A phenylalanine on one helix of the target, a bacterial STAS domain-containing protein, offered its aromatic ring to a minibinder of 65 residues in three helices. Every structure and every change in binding described here was computed, and none was measured.

Target sequence: MLPVPRPAMTSPWWWLEGSWSMSDDLVIERRGEGDRQYLEIRGTLDAERVEQLAHEGFEAIAAGSSVEFRLGGVTSIDLTGALGLVALAREASDRDVAFRIEGYPAQLQTLLEEQGLWSVLAGEDDQ

Starting binder: SPEEARRRRARAALLRVHFEVASPEELARQAEEQRRRLDEAARDPELRPAVEEERRSLEEVLAER

The two are predicted to dock like this:
Amino acid sequence: MLPVPRPAMTSPWWWLEGSWSMSDDLVIERRGEGDRQYLEIRGTLDAERVEQLAHEGFEAIAAGSSVEFRLGGVTSIDLTGALGLVALAREASDRDVAFRIEGYPAQLQTLLEEQGLWSVLAGEDDQ
Amino acid sequence: SPEEARRRRARAALLRVHFEVASPEELARQAEEQRRRLDEAARDPELRPAVEEERRSLEEVLAER
Repeated sequence: MLPVPRPAMTSPWWWLEGSWSMSDDLVIERRGEGDRQYLEIRGTLDAERVEQLAHEGFEAIAAGSSVEFRLGGVTSIDLTGALGLVALAREASDRDVAFRIEGYPAQLQTLLEEQGLWSVLAGEDDQ
Repeated sequence: SPEEARRRRARAALLRVHFEVASPEELARQAEEQRRRLDEAARDPELRPAVEEERRSLEEVLAER
């Protein structure tokens, strides 16, 4: 059975690559406080899970004037997962929604610096 | 629906960022392989709506390059 589409670990065309599995944890808790949105992220952020992150992030961007991603609970991340955060930062910018990350694994910065994309997440305000 | 539109935009955004970091040779290979897989999946009527949605997203991203 080919399940409903999910991200693949090595390709943006994830719905064609393998079976659907939600047994590996990515936990996203989204909360609103007024016009501010917060997402607490725990677990693994990789190609299989990045669409879940993108979906919740796009919902948060639609719901508020600012979003903060708290990534201290992320225990494993690869480039595809990191690029999901870049996509979210760009969507927030396109919508004039303030974007901030907080508490993130060092590997996130390493992965994105290698691609020249860290400034998209960190921005000037992160000084 | 608004939810489906947001999900579609999320997929396109992921594709754009992935294609941004891909080399031209890797991009061409991945696009060709994706087209082949979409053609194969379209033979299953239950998958056709999803295939057409993904084909539109792929075409939009490629057109921007």

Along the binder's first helix, Arg9, Ala10 and Ala13 gathered around that ring, the target's Phe58, while Leu14, Val17 and Val21 continued a nonpolar stripe. Binder Arg6, Arg11 and Glu20 formed salt bridges with target Glu59, Glu51 and Arg90, respectively. The second and third helices met the target around Trp13, Trp15 and Leu16. Each trial made one or two swaps in the template, meaning the best design up to that point.

Trial 1 combined A13Y and E20L, and predicted binding was far weaker. Binder Ala13 had rested against target Phe58, and binder Glu20 had paired with target Arg90. The variant could not be placed reliably, so its contacts were unknown. Tyrosine may have been too bulky beside the ring, and leucine could not form the salt bridge; either might have been responsible.

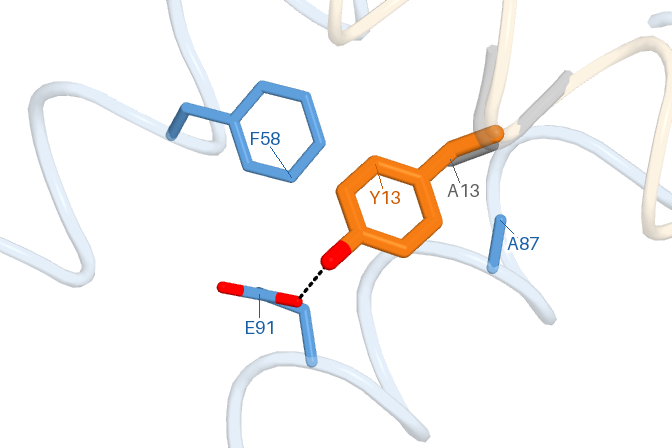
The A13Y swap with target Phe58, Ala87 and Glu91; close-ups show the old side chain in gray, the new one in orange and target residues in blue. Here and below, any dashes link polar atoms that lie close in one sampled model; some don't hold up in repeat predictions, and the text doesn't count them.

With R6E and F19D, trial 2 was predicted to bind much worse. Binder Arg6 had touched target Glu59 and Ala62, whereas binder Phe19 had no lasting partner. No dependable arrangement emerged. Putting a negative charge opposite Glu59 plausibly turned attraction into repulsion, although the aspartate could also have unsettled the binder's helix.

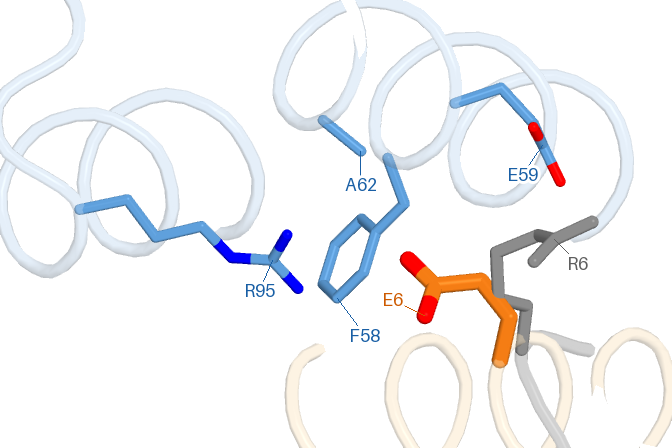
The R6E swap with target Phe58, Glu59, Ala62 and Arg95.

Trial 3 made the single swap H18Q, and predicted binding was stronger. In the first helix, histidine had only grazed target Leu83; glutamine grazed both Leu83 and Thr80, and the binder shifted. Such light contacts explained little, though a flexible polar side chain may have suited this rim of the interface. The H18Q design became the template.

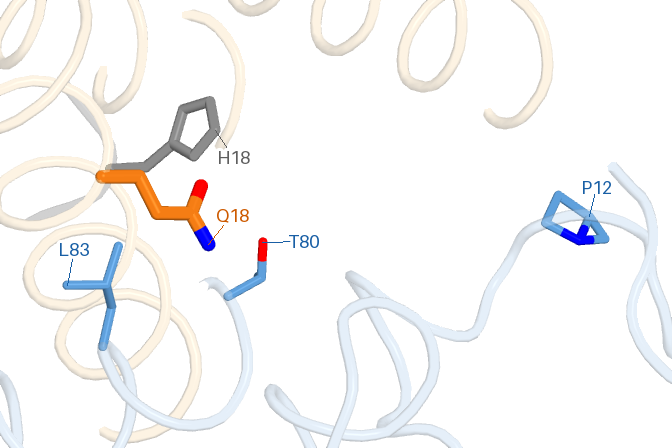
The H18Q swap with target Pro12, Thr80 and Leu83.

A10Y, in trial 4, left predicted binding far weaker. Tyrosine met target Ala54 and Phe58 as alanine had, but the binder moved. Its Leu14 gained target Leu83, while its Arg6 stopped packing against target Glu59 and its Arg7 lost both packing and a hydrogen bond with target His55. The large ring probably displaced a helix that alanine had allowed to sit close.

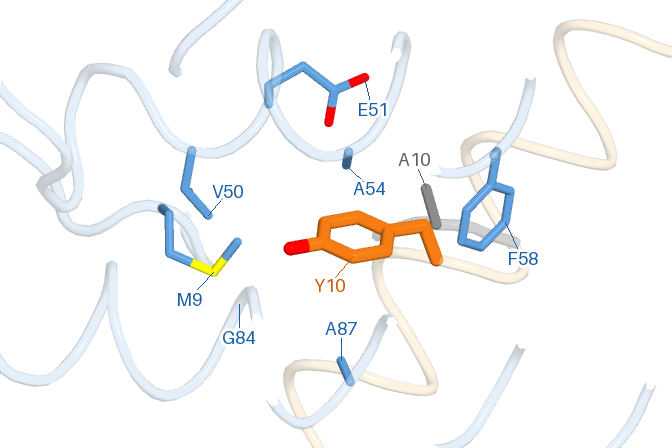
The A10Y swap amid target residues including Ala54, Phe58 and Ala87.

Trial 5 paired R7L with L14K and was predicted to bind far worse. Binder Arg7 had hydrogen-bonded to target His55, and binder Leu14 had lain against target Val50 and Glu51. The variant found no convincing placement. A leucine side chain could not supply that hydrogen bond, and lysine put a charge into the nonpolar stripe, so both swaps were suspect.

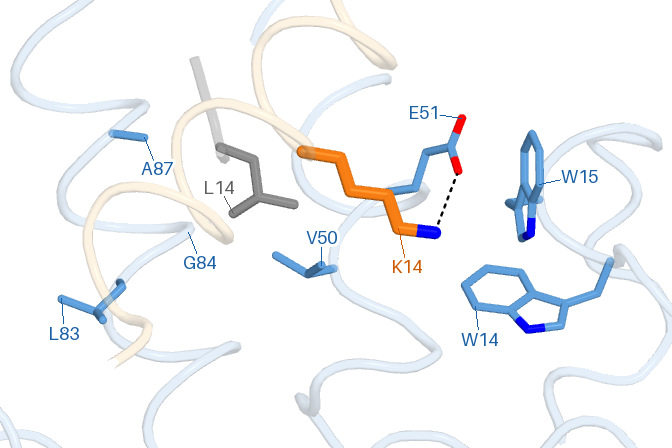
The L14K swap amid target residues including Val50, Glu51 and Leu83.

For trial 6, R9A and V21M went in together, and predicted binding was much weaker. At binder position 9, alanine kept the contact with target Phe58 but gave up a salt bridge to Glu91 and a like-charge approach to Arg95. At position 21, valine had touched target Leu83 and Gln115, whereas methionine reached Leu117 instead, and the binder shifted. The longer side chain may have fitted poorly, but this trial could not separate the swaps.

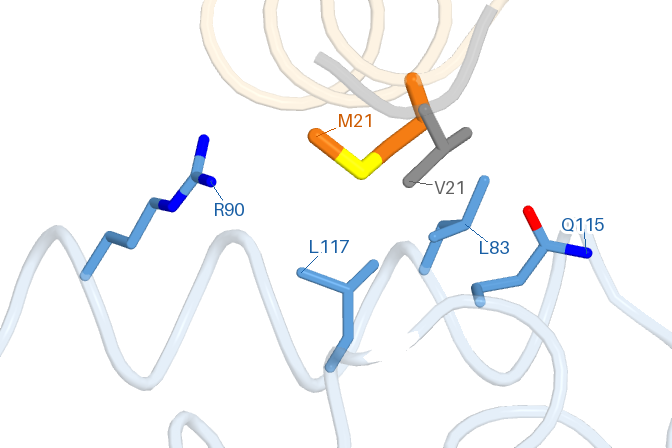
The V21M swap with target Leu83, Arg90, Gln115 and Leu117.

Trial 7, carrying Q18T and E54Q, was predicted to bind worse. Threonine kept only a faint contact with target Leu83. On the binder's third helix, Glu54 had leaned on target Trp15, while its replacement merely brushed Trp13. The binder also moved, bringing its Glu3 near the like charge of target Glu59. Lost packing and new repulsion could both have contributed.

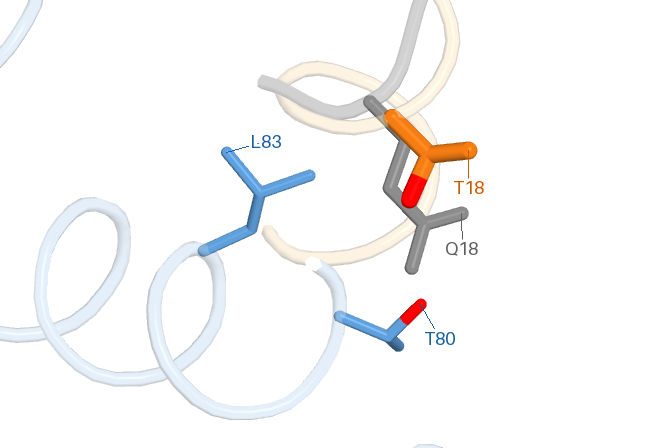
The Q18T swap with target Thr80 and Leu83.

R9G alone made up trial 8, and predicted binding weakened. Glycine scarcely reached target Phe58, the salt bridge to target Glu91 disappeared, and the binder shifted. Relief from the nearby target Arg95 apparently did not make up for having no side chain against the ring. Glycine's flexibility may also have loosened the helix.

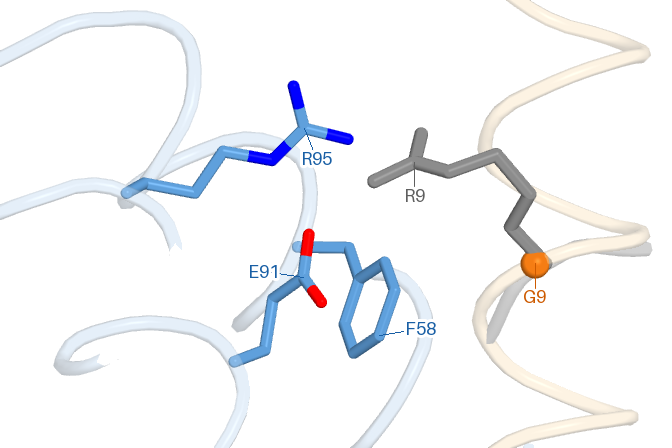
The R9G swap with target Phe58, Glu91 and Arg95.

Trial 9 introduced A13V and A41I, giving far weaker predicted binding. Binder Ala13 had sat against target Phe58, and Ala41, on the second helix, against target Trp13. No trustworthy complex was obtained. Both new side chains were larger and branched close to the backbone, which could have crowded these contacts or destabilized the helices.

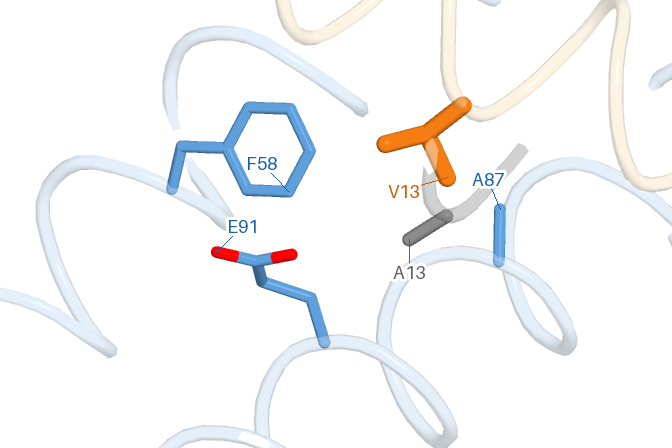
The A13V swap with target Phe58, Ala87 and Glu91.

In trial 10, R9A returned alongside A50S, and the design was predicted to bind better. Binder Ala9 held on to target Phe58, as glycine had hardly done, while shedding both the Glu91 salt bridge and the closeness to Arg95. The binder shifted, and its Ser50 met target Trp13, where alanine had made no lasting contact. Neither swap could be credited alone, but the result cast suspicion on V21M in trial 6. Both R9A and A50S joined the template.

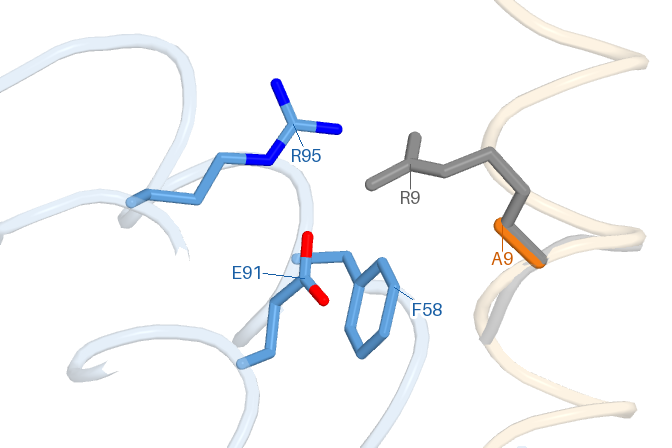
The R9A swap with target Phe58, Glu91 and Arg95.

Trial 11 tested R11L with S50W, and predicted binding became much weaker. Binder Leu11 still touched target Glu51 but lacked arginine's salt bridge to it. Binder Trp50 lost serine's contact with target Trp13 and only skimmed Pro12 as the binder moved. The missing charge pair, the added bulk or both may have caused the decline.

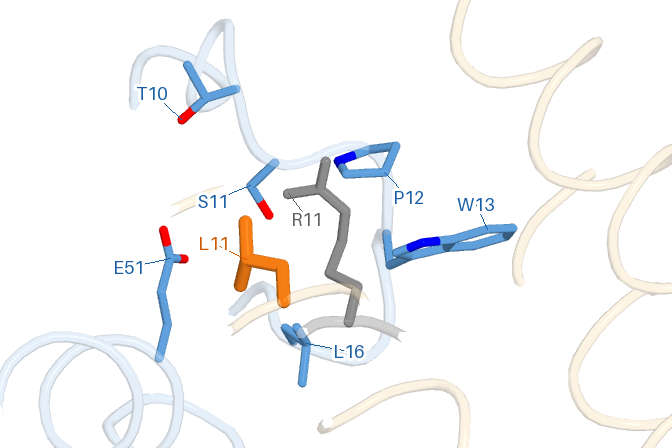
The R11L swap amid target residues including Trp13, Leu16 and Glu51.

The Q30H design of trial 12 was predicted to bind worse. Neither glutamine nor histidine at this second-helix position made a persistent contact with the target. The binder shifted, but the contacts did not explain the loss.

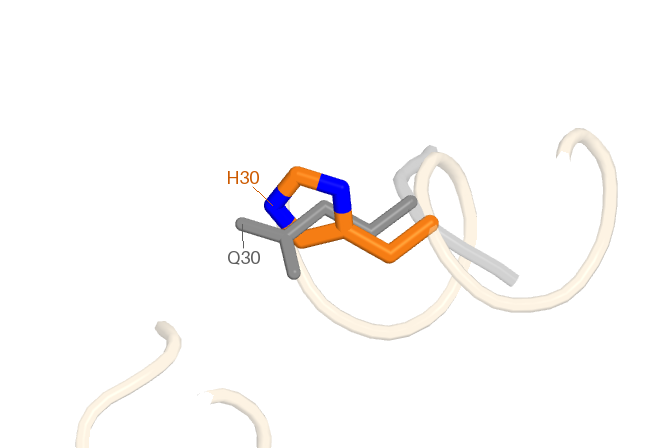
The Q30H swap, with no target residue near enough to be drawn.

After L47I in trial 13, predicted binding was essentially unchanged. Although the binder moved, isoleucine on the third helix failed to engage the target, just as leucine had. Exchanging two nonpolar side chains of equal size seemed to matter little here, and the template kept leucine.

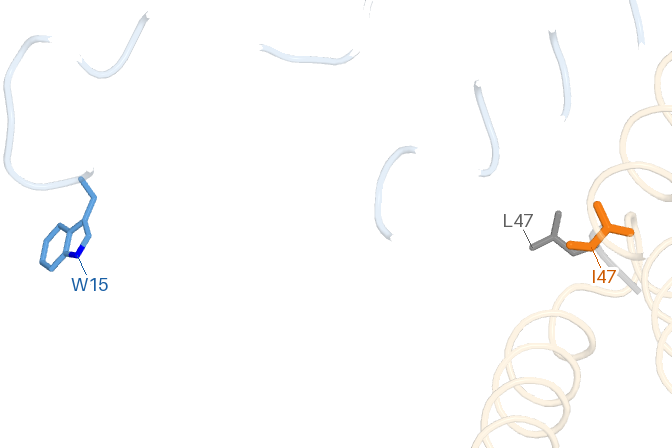
The L47I swap with target Trp15.

Trial 14 brought L47F and E53D, and predicted binding grew stronger. Unlike leucine, binder Phe47 settled against target Trp13, Leu16 and Glu17, while position 53 stayed out of steady contact. Binder Arg7 also gained target Gly18, and binder Arg37 gained target Trp15 and a salt bridge to Glu51. The broad aromatic ring offered a plausible explanation, though it was never tested without E53D. Both swaps were carried forward.

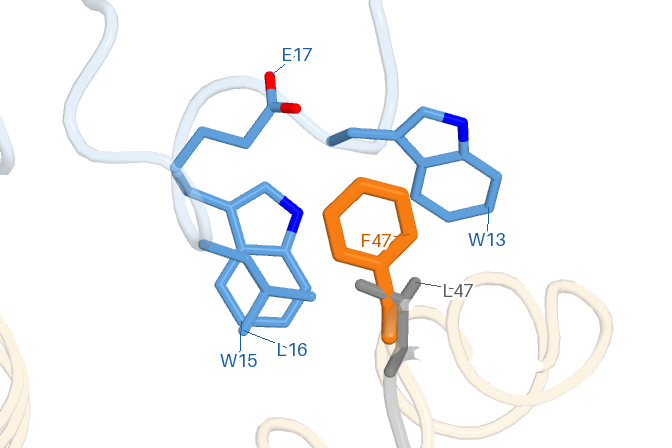
The L47F swap with target Trp13, Trp15, Leu16 and Glu17.

Q18M followed in trial 15 and was predicted to bind far worse. Methionine brushed target Thr80 and Leu83 just as glutamine had. Yet the binder shifted, and its Arg7 lost a hydrogen bond to the backbone of target Leu16, along with packing against Gly18 and Trp20. Position 18 therefore seemed to influence how the whole helix sat, in a way its own contacts did not reveal.

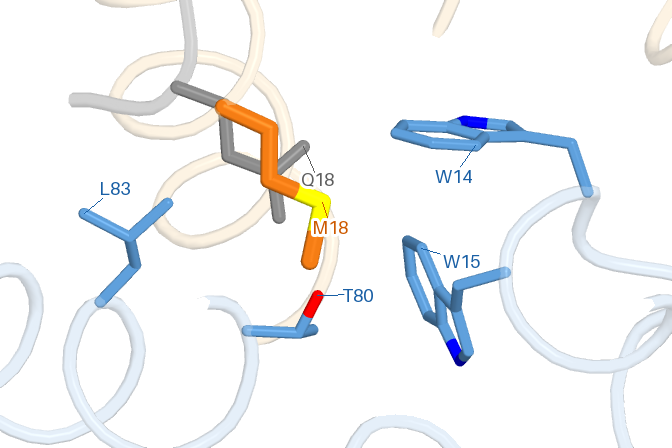
The Q18M swap with target Trp14, Trp15, Thr80 and Leu83.

In trial 16, L14M made predicted binding much weaker. Methionine kept leucine's contacts with target Val50 and Glu51 and added Ala54. However, binder Arg7 lost its hold on the target's Leu16 backbone and Trp20, and binder Arg37 lost its salt bridge to Glu51. The extra local packing was apparently worth less than the interactions lost around it.

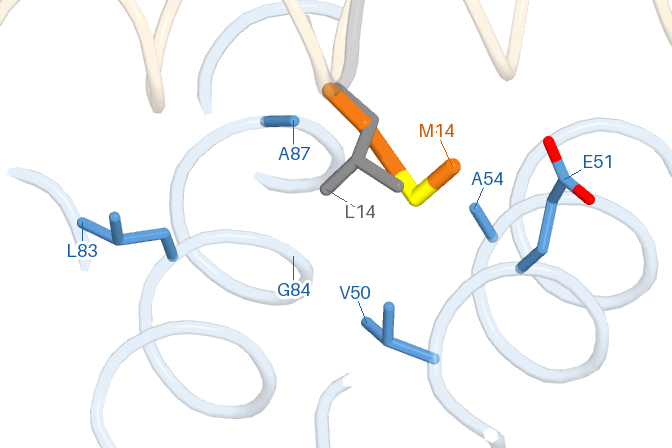
The L14M swap amid target residues including Val50, Glu51 and Ala54.

Trial 17 coupled F47L with V51Y, and the result was predicted to bind much worse. Leucine gave up the ring's contacts with target Trp13, Leu16 and Glu17, and tyrosine lost valine's light touch on Leu16. As the binder moved, its Arg7 left target Leu16, Gly18 and Trp20 and hydrogen-bonded to His55. This fitted a useful role for binder Phe47, although V51Y may have shared the blame.

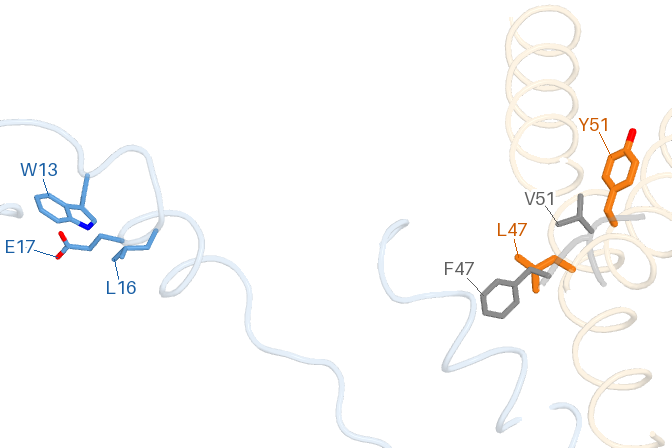
The F47L and V51Y swaps with target Trp13, Leu16 and Glu17.

The best design overall came from trial 14 and carried R9A, H18Q, L47F, A50S and E53D. It was predicted to bind far better than the starting binder, and its interface was modelled with confidence.

Final binder: SPEEARRRAARAALLRVQFEVASPEELARQAEEQRRRLDEAARDPEFRPSVEDERRSLEEVLAER

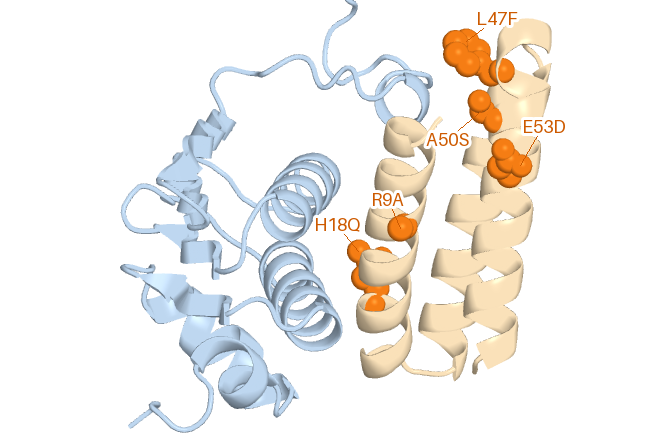
The whole final complex, with the target in pale blue, the binder in pale orange and side chains that differ from the start as orange spheres.

Against this target, the predictions favored a first helix with a closely fitted nonpolar face: alanines at binder positions 9, 10 and 13 around target Phe58, leucine at 14 against Val50 and Glu51, and valines at 17 and 21 by Leu83. Complementary charges bordered that face, with binder Arg6 opposite target Glu59, binder Arg11 and Arg37 opposite target Glu51, and binder Glu20 opposite target Arg90. Binder Arg7 reached the target's Leu16 backbone, and glutamine was the preferred residue among those tried at binder position 18.

The predictions also favored covering the target's stretch from Trp13 to Glu17, using binder Leu38, Ala41, Glu54 and an aromatic ring at 47. They disfavored tyrosine at binder position 10, glycine at 9, methionine at 14 or 18, and histidine at 30. Less certainly, because the swaps came in pairs, they argued against enlarging Ala13, putting a charge at 14, or removing the salt bridges at 6, 11 and 20.